# Designing an antibody Fv against ribosomal protein uL24

The binder covers a patch of strands and loops near the C-terminus of large ribosomal subunit protein uL24 from Actinomycetota, where acidic and basic side chains lie beside valines and cysteines. None of these antibodies has been made or assayed, so every structure and outcome is computed.

Target: MPGVDVKKDDTVQVMTGKSRGHQGRVVRVLPKDGRVLVEGGAMAKKHQRATGRRSTSGQQLQQGGIIDMELYVDISNVQIVCKSCGRPTRVGHEVGSDGTKVRICRKCEAEL

Starting Fv: VH: QVQLKQSDAELVKPGASVKISCKASGYNFADRNIHWVKQKPEQGLDWIGYIYPEDGETKYNEKFKDKVTLTADKSSSTASMHLNSLTSEDSAVYFCKRRHVFDSYWGQGTTLTVSS VL: DILMTQSHKFMSTSVGDRVSITCKASQDISNLVAWYQQKPGRSPKVLIYSASNRHTGVPDRFTGSGSGTDFTLTISNVQSEDLTDYFCQQLYSESETFGVGTKLELK

Modelled complex:
């Protein structure tokens, strides 16, 4: 399998299931499991109850009286949210002559 | 080898419209944006906008959105820029280009002269 | 939108000198800057990409440096063919913003 394109601290959108449309920061990438841990919020908390069997790791994170839940999601079910155009995007790549590789937004071609 | 070949220089009258074309080869035309840039003599480069040929989506610099319409024809691998209501301020060299992080591919430029 | 500022529209130099052309971005753009050379009647040519990497075939006398907001193109041992126009460009966003350019002239 090609290297994992999603990285810690990327903003991603969940593209499938009952958490579909949720955007959150990637807290951790689990390459061997093919999953990412996505930071939840008040919105994710509500949608998680509706989708309880998908993407939920069973861990509830308490933060100052607001209950956030971290969501384990298949990497194939998220897309990176491009900071330049704001859209969820599949990842493109460009490679320099020295072998340097960067991720680009396939929609607006800005670096991710 | 990526190449962008632009149409010939144009001499037009004020108030007319013009189409400048850019034919791409050496890559899958539908897969990458085509950007357009304006350069007046002794001035810098002004970004006009881009078109994504796969679905025709465009993004325009606000300064050009009422002047310029971008189109793309996948069957001929040709992007086109339409300029309307020409004035002397539109006299410039216009480039098409393909963006790349480690390189940049430019057409040869098309000189537009708007003269009474 | 991201503004790219080149502080000098013109710079005077002599063959053999060392000259530095600066470009400042209005926000942190990491190393996502390209430098272009443009000769009269020609399209721009990439000299430096990613702030500091020379494009294939560019002579060693061209070096790029900087990150964040402040970027520099340095030409050591200026040659007569180097007396032309230079632009920076940001590649951080989907728009393409260029500096106004710097014309390098014989003193």
């Amino acid at each position: 399998m090609p290297g994992v394109d999603v990285k810690k601290d990327d903003t991603v959108q969940v593209m499938t299931g009952k958490s579909r449309g949720h955007q959150g920061r990637v807290v951790r990438v689990l390459p061997k499991d093919g999953r990412v841990l996505v930071e939840g919020g008040a919105m994710a908390k509500k949608h998680q109850r509706a989708t309880g069997r998908r993407s939920t790791s069973g861990q509830q994170l308490q933060q100052g009286g607001i209950i956030d839940m971290e969501l384990y999601v298949d990497i194939s079910n998220v897309q990176i949210v491009c900071k330049s155009c704001g859209r969820p995007t599949r990842v493109g790549h460009e490679v320099g002559s020295d072998g340097t590789k960067v991720r680009i937004c396939r929609k607006c071609e800005a670096e991710l | 080898q990526v190449q962008l070949k632009q149409s010939d220089a144009e001499l037009v009258k004020p108030g007319a419209s013009v189409k400048i074309s850019c034919k791409a080869s050496g890559y899958n035309f539908a897969d990458r944006n085509i950007h357009w840039v304006k350069q007046k003599p002794e001035q810098g480069l002004d970004w006009i906008g881009y078109i994504y040929p796969e679905d025709g989506e465009t993004k325009y610099n606000e300064k050009f959105k009422d002047k310029v319409t971008l189109t793309a024809d996948k069957s001929s691998s040709t992007a086109s820029m339409h300029l309307n209501s020409l004035t002397s301020e539109d006299s410039a060299v216009y480039f098409c280009k393909r963006r790349h992080v480690f390189d940049s591919y430019w057409g040869q430029g098309t000189t537009l002269t708007v003269s009474s | 939108d991201i503004l790219m500022t080149q502080s000098h529209k013109f710079m005077s130099t002599s063959v053999g000198d060392r000259v530095s052309i600066t470009c400042k971005a209005s926000q942190d753009i990491s190393n996502l800057v390209a430098w272009y050379q443009q000769k009269p009647g020609r399209s721009p040519k990439v000299l430096i990409y990613s702030a500091s990497n020379r494009h294939t075939g560019v002579p060693d006398r061209f070096t790029g440096s900087g990150s964040g907001t402040d970027f520099t193109l340095t030409i050591s041992n200026v040659q007569s063919e180097d007396l032309t126009d230079y632009f920076c460009q940001q590649l951080y966003s989907e728009s393409e913003t260029f500096g106004v350019g710097t014309k390098l002239e014989l003193k």

HC and LC mark the binder's heavy and light chains, each numbered sequentially; residues without either label belong to the target. Each variant is built on, and compared with, the current lead, initially the starting Fv.

Variant 1. What happens with HC R32I in CDR-H1 and LC E94D in CDR-L3? Prediction: it ranks far worse, with no reliable binding pose. Isoleucine cannot keep HC Arg32's salt bridge to Glu94. LC Glu94 contacts Cys108 and hydrogen-bonds to Ser84 through its backbone, and the shorter aspartate may fit less well.

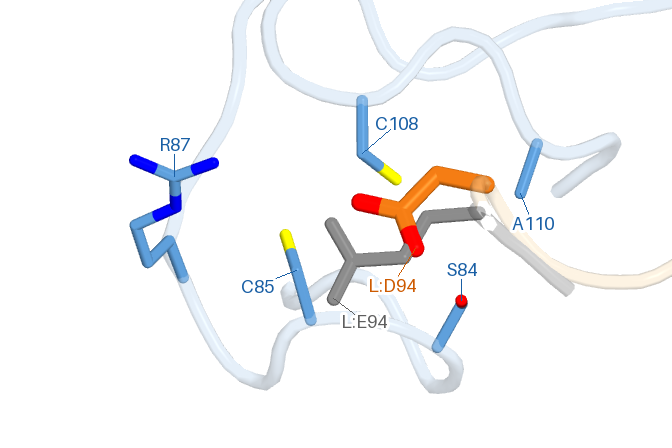
LC E94D laid onto the earlier pose near Ser84, Arg87 and Cys108, with the old side chain gray, the new one orange and target residues blue. The close-ups each come from a single predicted structure, whose polar contacts are dashed; some don't hold up in repeat predictions, and the text doesn't count them.

Variant 2. How does HC N33A in CDR-H1 fare with HC H100L and F102W in CDR-H3? Prediction: it comes out far behind, its placement uncertain. In the lead, HC Asn33 meets Glu109, HC His100 rests against Glu94, and HC Phe102 spreads across Glu94, Val95, Gly96, Thr100 and Val102. Tryptophan may crowd that surface, though any of the mutations could be responsible.

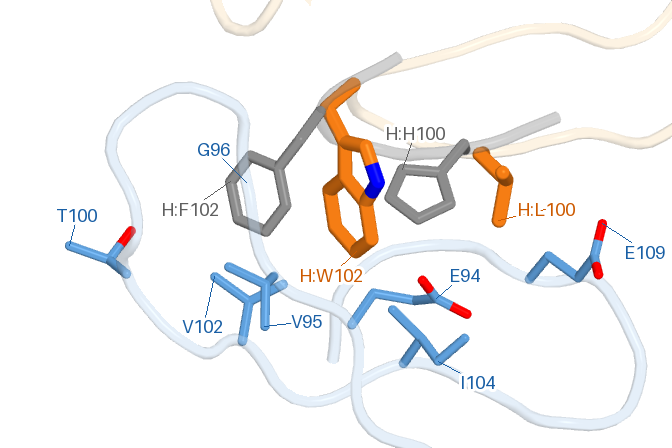
HC F102W and H100L near Glu94, Val95, Gly96 and Val102.

Variant 3. What about HC H100N with LC L91Y and E94G in CDR-L3? Prediction: it ranks worse and lacks a dependable pose. LC Leu91 has no stable contact to lose. Asparagine removes the ring lying against Glu94, while glycine strips away a side chain beside Cys108 and may loosen the loop.

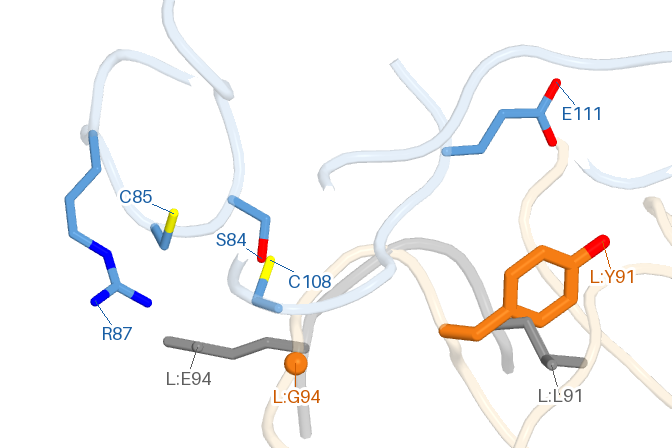
LC E94G and L91Y near Ser84, Cys108 and Glu111.

Variant 4. What follows from HC V101D, LC L32K in CDR-L1, and LC E94R? Prediction: binding is much weaker, and the model cannot settle on a pose. HC Val101 touches Glu94 and Val102, LC Leu32 touches Glu111, and LC Glu94 lies near Arg87. Repulsion is plausible, since the mutations put an acid beside Glu94 and a base near Arg87.

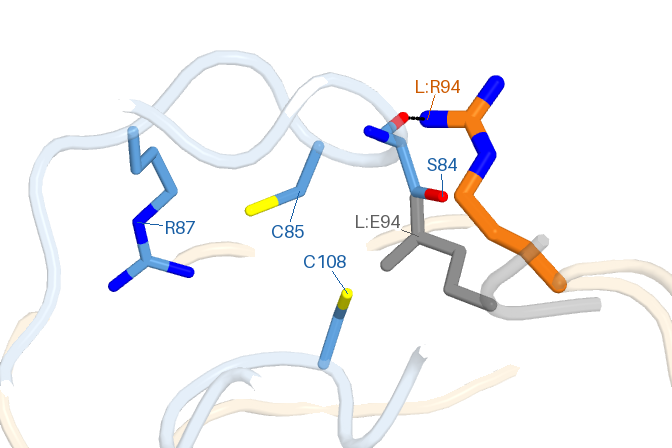
LC E94R near Ser84, Arg87 and Cys108.

Variant 5. How do HC R32T and LC Y92V in CDR-L3 compare? Prediction: the pair is very harmful, leaving the pose unresolved. Threonine cannot form the salt bridge to Glu94, and valine lacks the ring that LC Tyr92 lays against Lys83.

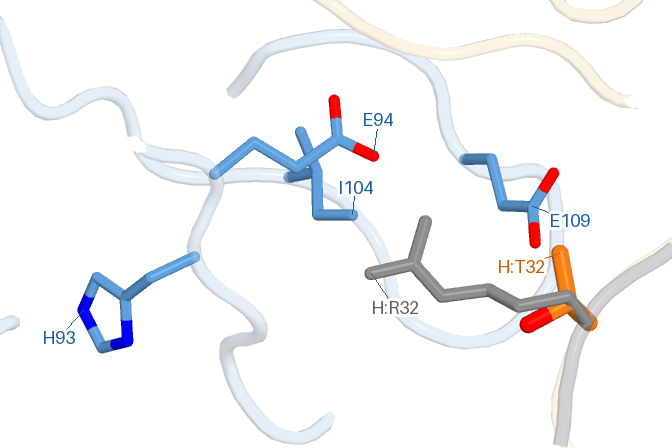
HC R32T laid onto the earlier pose near His93, Glu94 and Glu109.

Variant 6. What do HC R99H in CDR-H3 and LC N53S in CDR-L2 do? Prediction: the variant falls far behind, without a trustworthy pose. LC Asn53 makes no lasting contact, so suspicion falls on replacing HC Arg99, whose long, positive side chain lies against acidic Glu109. Histidine is shorter and mostly neutral.

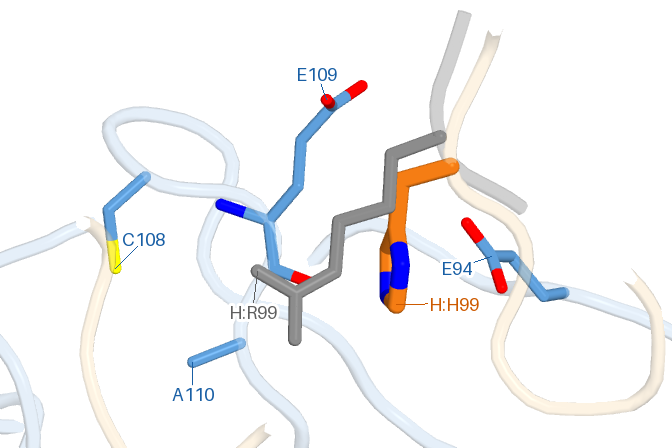
HC R99H near Glu94, Glu109 and Ala110.

Variant 7. And HC R99N with F102I? Prediction: the Fv binds much more weakly, in no well-defined position. Asparagine removes the positive charge beside Glu109, and branched isoleucine probably covers the strand around Val95 and Gly96 less well than a flat ring.

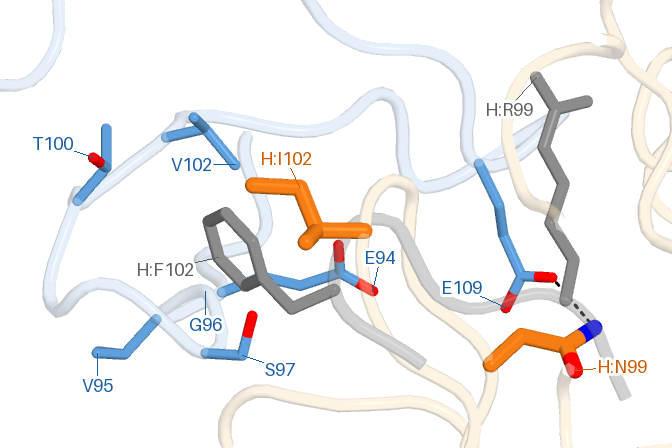
HC F102I and R99N near Val95, Gly96, Val102 and Glu109.

Variant 8. Where does HC Y50L in CDR-H2 rank with LC S95T in CDR-L3? Prediction: it ranks better and becomes the current lead. HC Tyr50 only grazes Arg87, Lys107 and Cys108; leucine makes no stable contact, nor does either residue at LC 95. HC Tyr52 now leans against Lys107, so any benefit may be indirect.

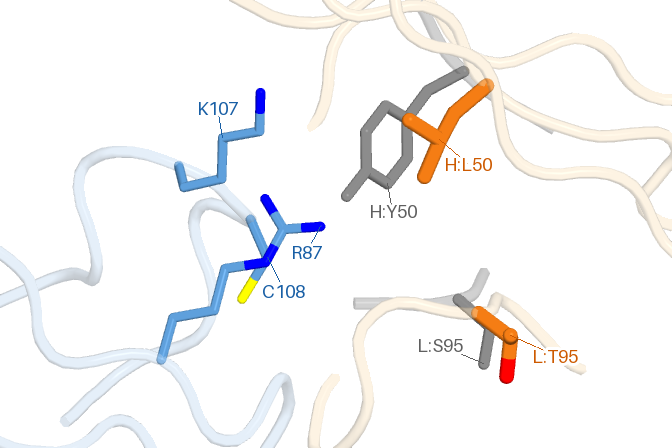
HC Y50L and LC S95T, with Arg87, Lys107 and Cys108.

Variant 9. What comes of HC Y52R and G56D in CDR-H2 with LC E96L in CDR-L3? Prediction: binding is stronger, and all three carry forward. HC Arg52 keeps the Lys107 contact but approaches the like-charged Arg87; the other mutated positions stay clear of the target. LC Glu94 gains a salt bridge to Arg87 and HC Arg99 reaches Ala110, while HC Asp55 and HC Glu57 lose salt bridges to Lys107. This mixed exchange does not clearly explain the gain.

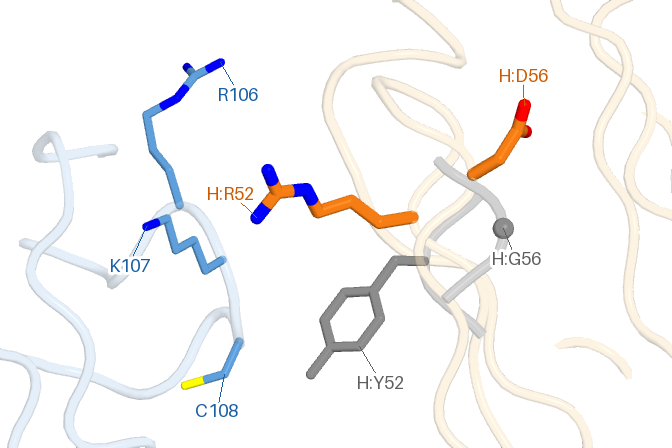
HC Y52R and G56D near Arg106, Lys107 and Cys108.

Variant 10. How about HC N33E, R52G and F102M? Prediction: it ranks far worse, with no credible pose. HC Asn33 hydrogen-bonds to Lys107's backbone and contacts Glu109, which may repel a glutamate. Glycine abandons the packing against Lys107, and methionine replaces the broad HC Phe102 ring with a flexible chain.

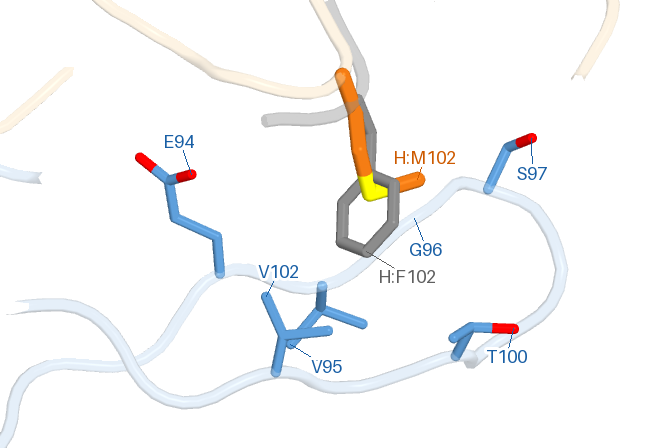
HC F102M laid onto the earlier pose near Val95, Gly96, Thr100 and Val102.

Variant 11. What is the effect of HC R32K with L50Y, which restores the original tyrosine? Prediction: it comes out ahead and becomes the current lead. Lysine keeps the Glu94 salt bridge, though it gives up arginine's contacts with Glu109 and the His93 backbone. HC Tyr50 now hydrogen-bonds to Arg87, HC Arg52 exchanges its proximity to Arg87 for a hydrogen bond to Arg106's backbone, and LC Glu94 meets Cys85. Given variant 8, the tyrosine's value seems to depend on its neighbors.

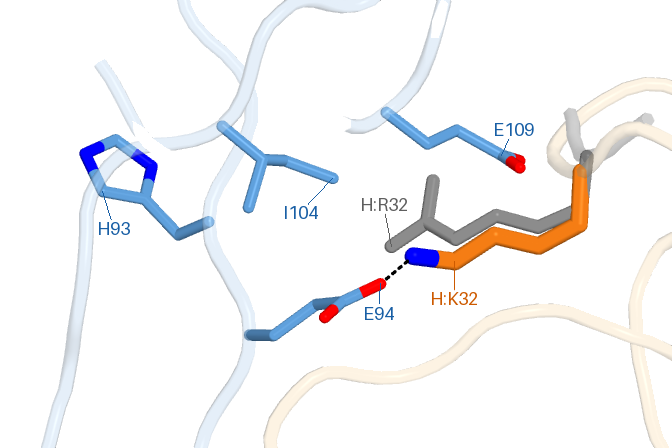
HC R32K near His93, Glu94 and Glu109.

Variant 12. How does HC H35Y, at the edge of CDR-H1, do with HC R99N? Prediction: binding is much weaker. Where histidine just brushes Glu109, tyrosine hydrogen-bonds to it and to Cys108's backbone. But HC Asn99 loses arginine's contacts with Glu109 and Ala110 and scarcely reaches Glu94. The new bonds apparently cannot compensate.

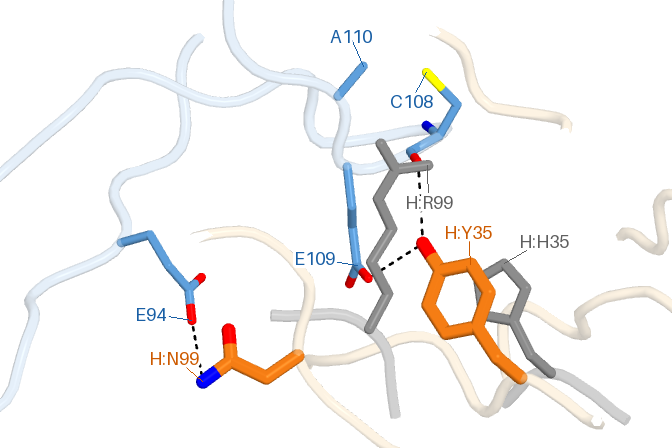
HC R99N and H35Y near Cys108, Glu109 and Ala110.

Variant 13. What happens with HC R52W and LC L32D? Prediction: it lands far behind, with an uncertain pose. Tryptophan is unlikely to reproduce HC Arg52's bond to the Arg106 backbone. At LC 32, aspartate replaces a light contact with Glu111 and may repel it.

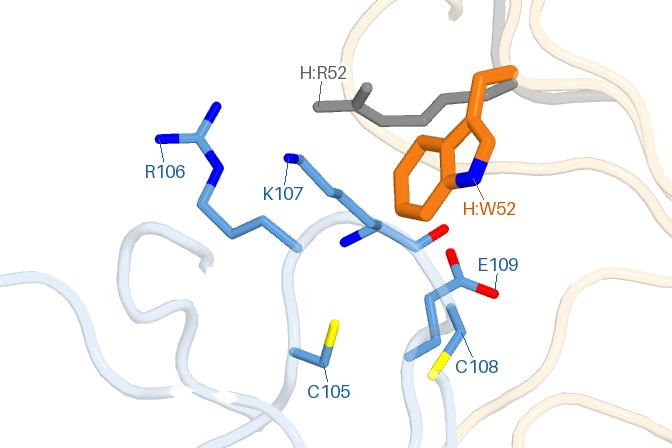
HC R52W laid onto the earlier pose near Arg106, Lys107 and Cys108.

Variant 14. What about HC Y50N and R52P with LC Y92K? Prediction: the set is very harmful. Asparagine loses the Arg87 hydrogen bond and only skims Lys107, while proline drops the Arg106 and Lys107 contacts. LC Lys92 retains just the faint Ser84 contact. New bonds from HC Ala30 and HC Asp31 to Arg106, and from HC His35 to Glu109, appear insufficient.

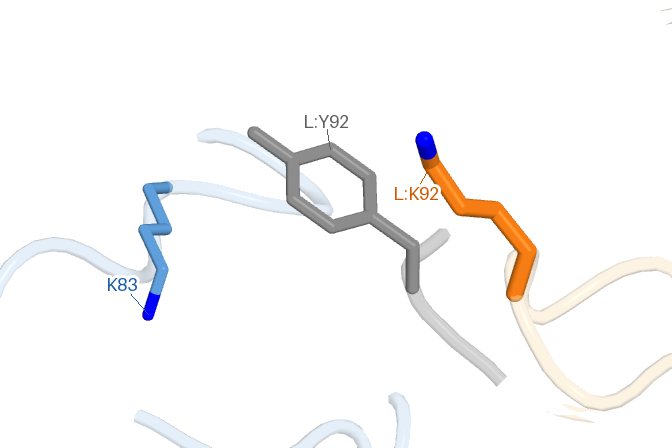
LC Y92K near Lys83.

Variant 15. How do HC E57D in CDR-H2 and HC F102I fare? Prediction: the variant ranks worse. Aspartate preserves the Arg87 salt bridge, but isoleucine keeps only Gly96 and Thr100, losing Glu94, Val95 and Val102. That smaller footprint is the likelier cause, despite new hydrogen bonds from HC Asp103 to Ser97's backbone and LC Tyr49 to Asp98.

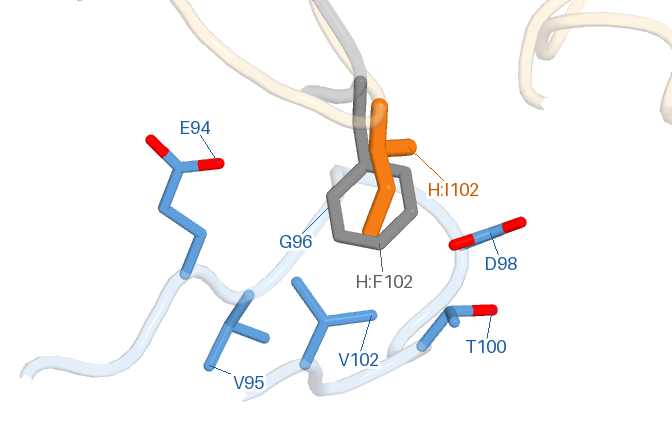
HC F102I near Val95, Gly96, Thr100 and Val102.

Variant 16. What results from HC Y50F and V101G with LC T56D in CDR-L2? Prediction: the Fv binds much more weakly. Without the hydroxyl, HC Phe50 cannot hydrogen-bond to Arg87, which also loses its LC Glu94 salt bridge and again sits near HC Arg52. Glycine forfeits HC Val101's backbone bond to Glu94 and its contact with Val102, perhaps through added flexibility. LC 56 grazes Ser97 either way.

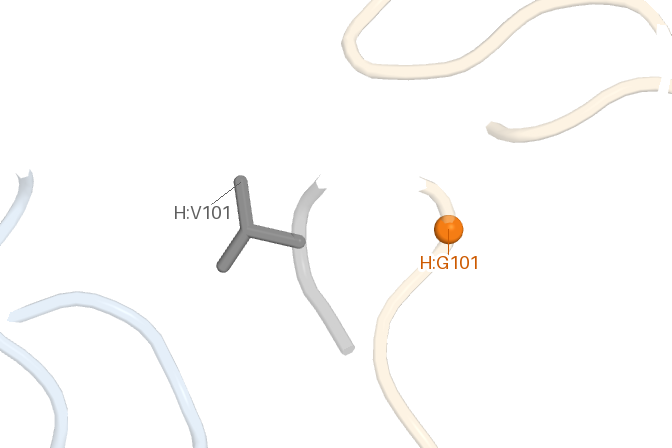
HC V101G, with the old binder laid onto the new pose and no target residue near enough to draw.

Variant 11 is the best overall. It carries HC R32K, Y52R and G56D with LC S95T and E96L, and ranks far better than the start, with moderate confidence in its modelled interface.

Final Fv: VH: QVQLKQSDAELVKPGASVKISCKASGYNFADKNIHWVKQKPEQGLDWIGYIRPEDDETKYNEKFKDKVTLTADKSSSTASMHLNSLTSEDSAVYFCKRRHVFDSYWGQGTTLTVSS VL: DILMTQSHKFMSTSVGDRVSITCKASQDISNLVAWYQQKPGRSPKVLIYSASNRHTGVPDRFTGSGSGTDFTLTISNVQSEDLTDYFCQQLYSETLTFGVGTKLELK

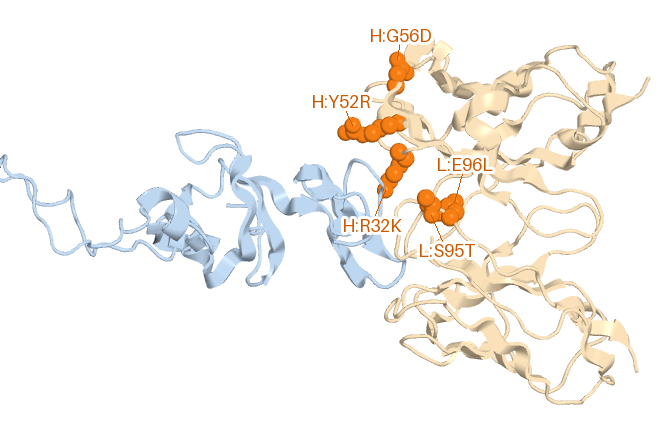
The final complex, with the target pale blue, the binder pale orange and side chains that differ from the start as orange spheres.

So what does uL24 want? No mutation appears alone, so these preferences are inferences. On the strands, the predictions favor phenylalanine at HC 102 across Val95, Gly96, Thr100 and Val102, supported by HC Val101 and HC His100, and a positive side chain at HC 32 for Glu94. Along the loop from Arg106 to Ala110, they favor HC Arg52, HC Asn33 and HC Arg99, which combine packing with hydrogen bonds to the backbone. Around Arg87, they favor acids at HC 57 and LC 94 and, in the final setting, the hydroxyl of HC Tyr50.

They disfavor removing the positive charge at HC 32 or HC 99, replacing HC Phe102, and placing acids beside Glu94, Glu109 or Glu111. Extra hydrogen bonds elsewhere do not appear to make up for losing these central contacts.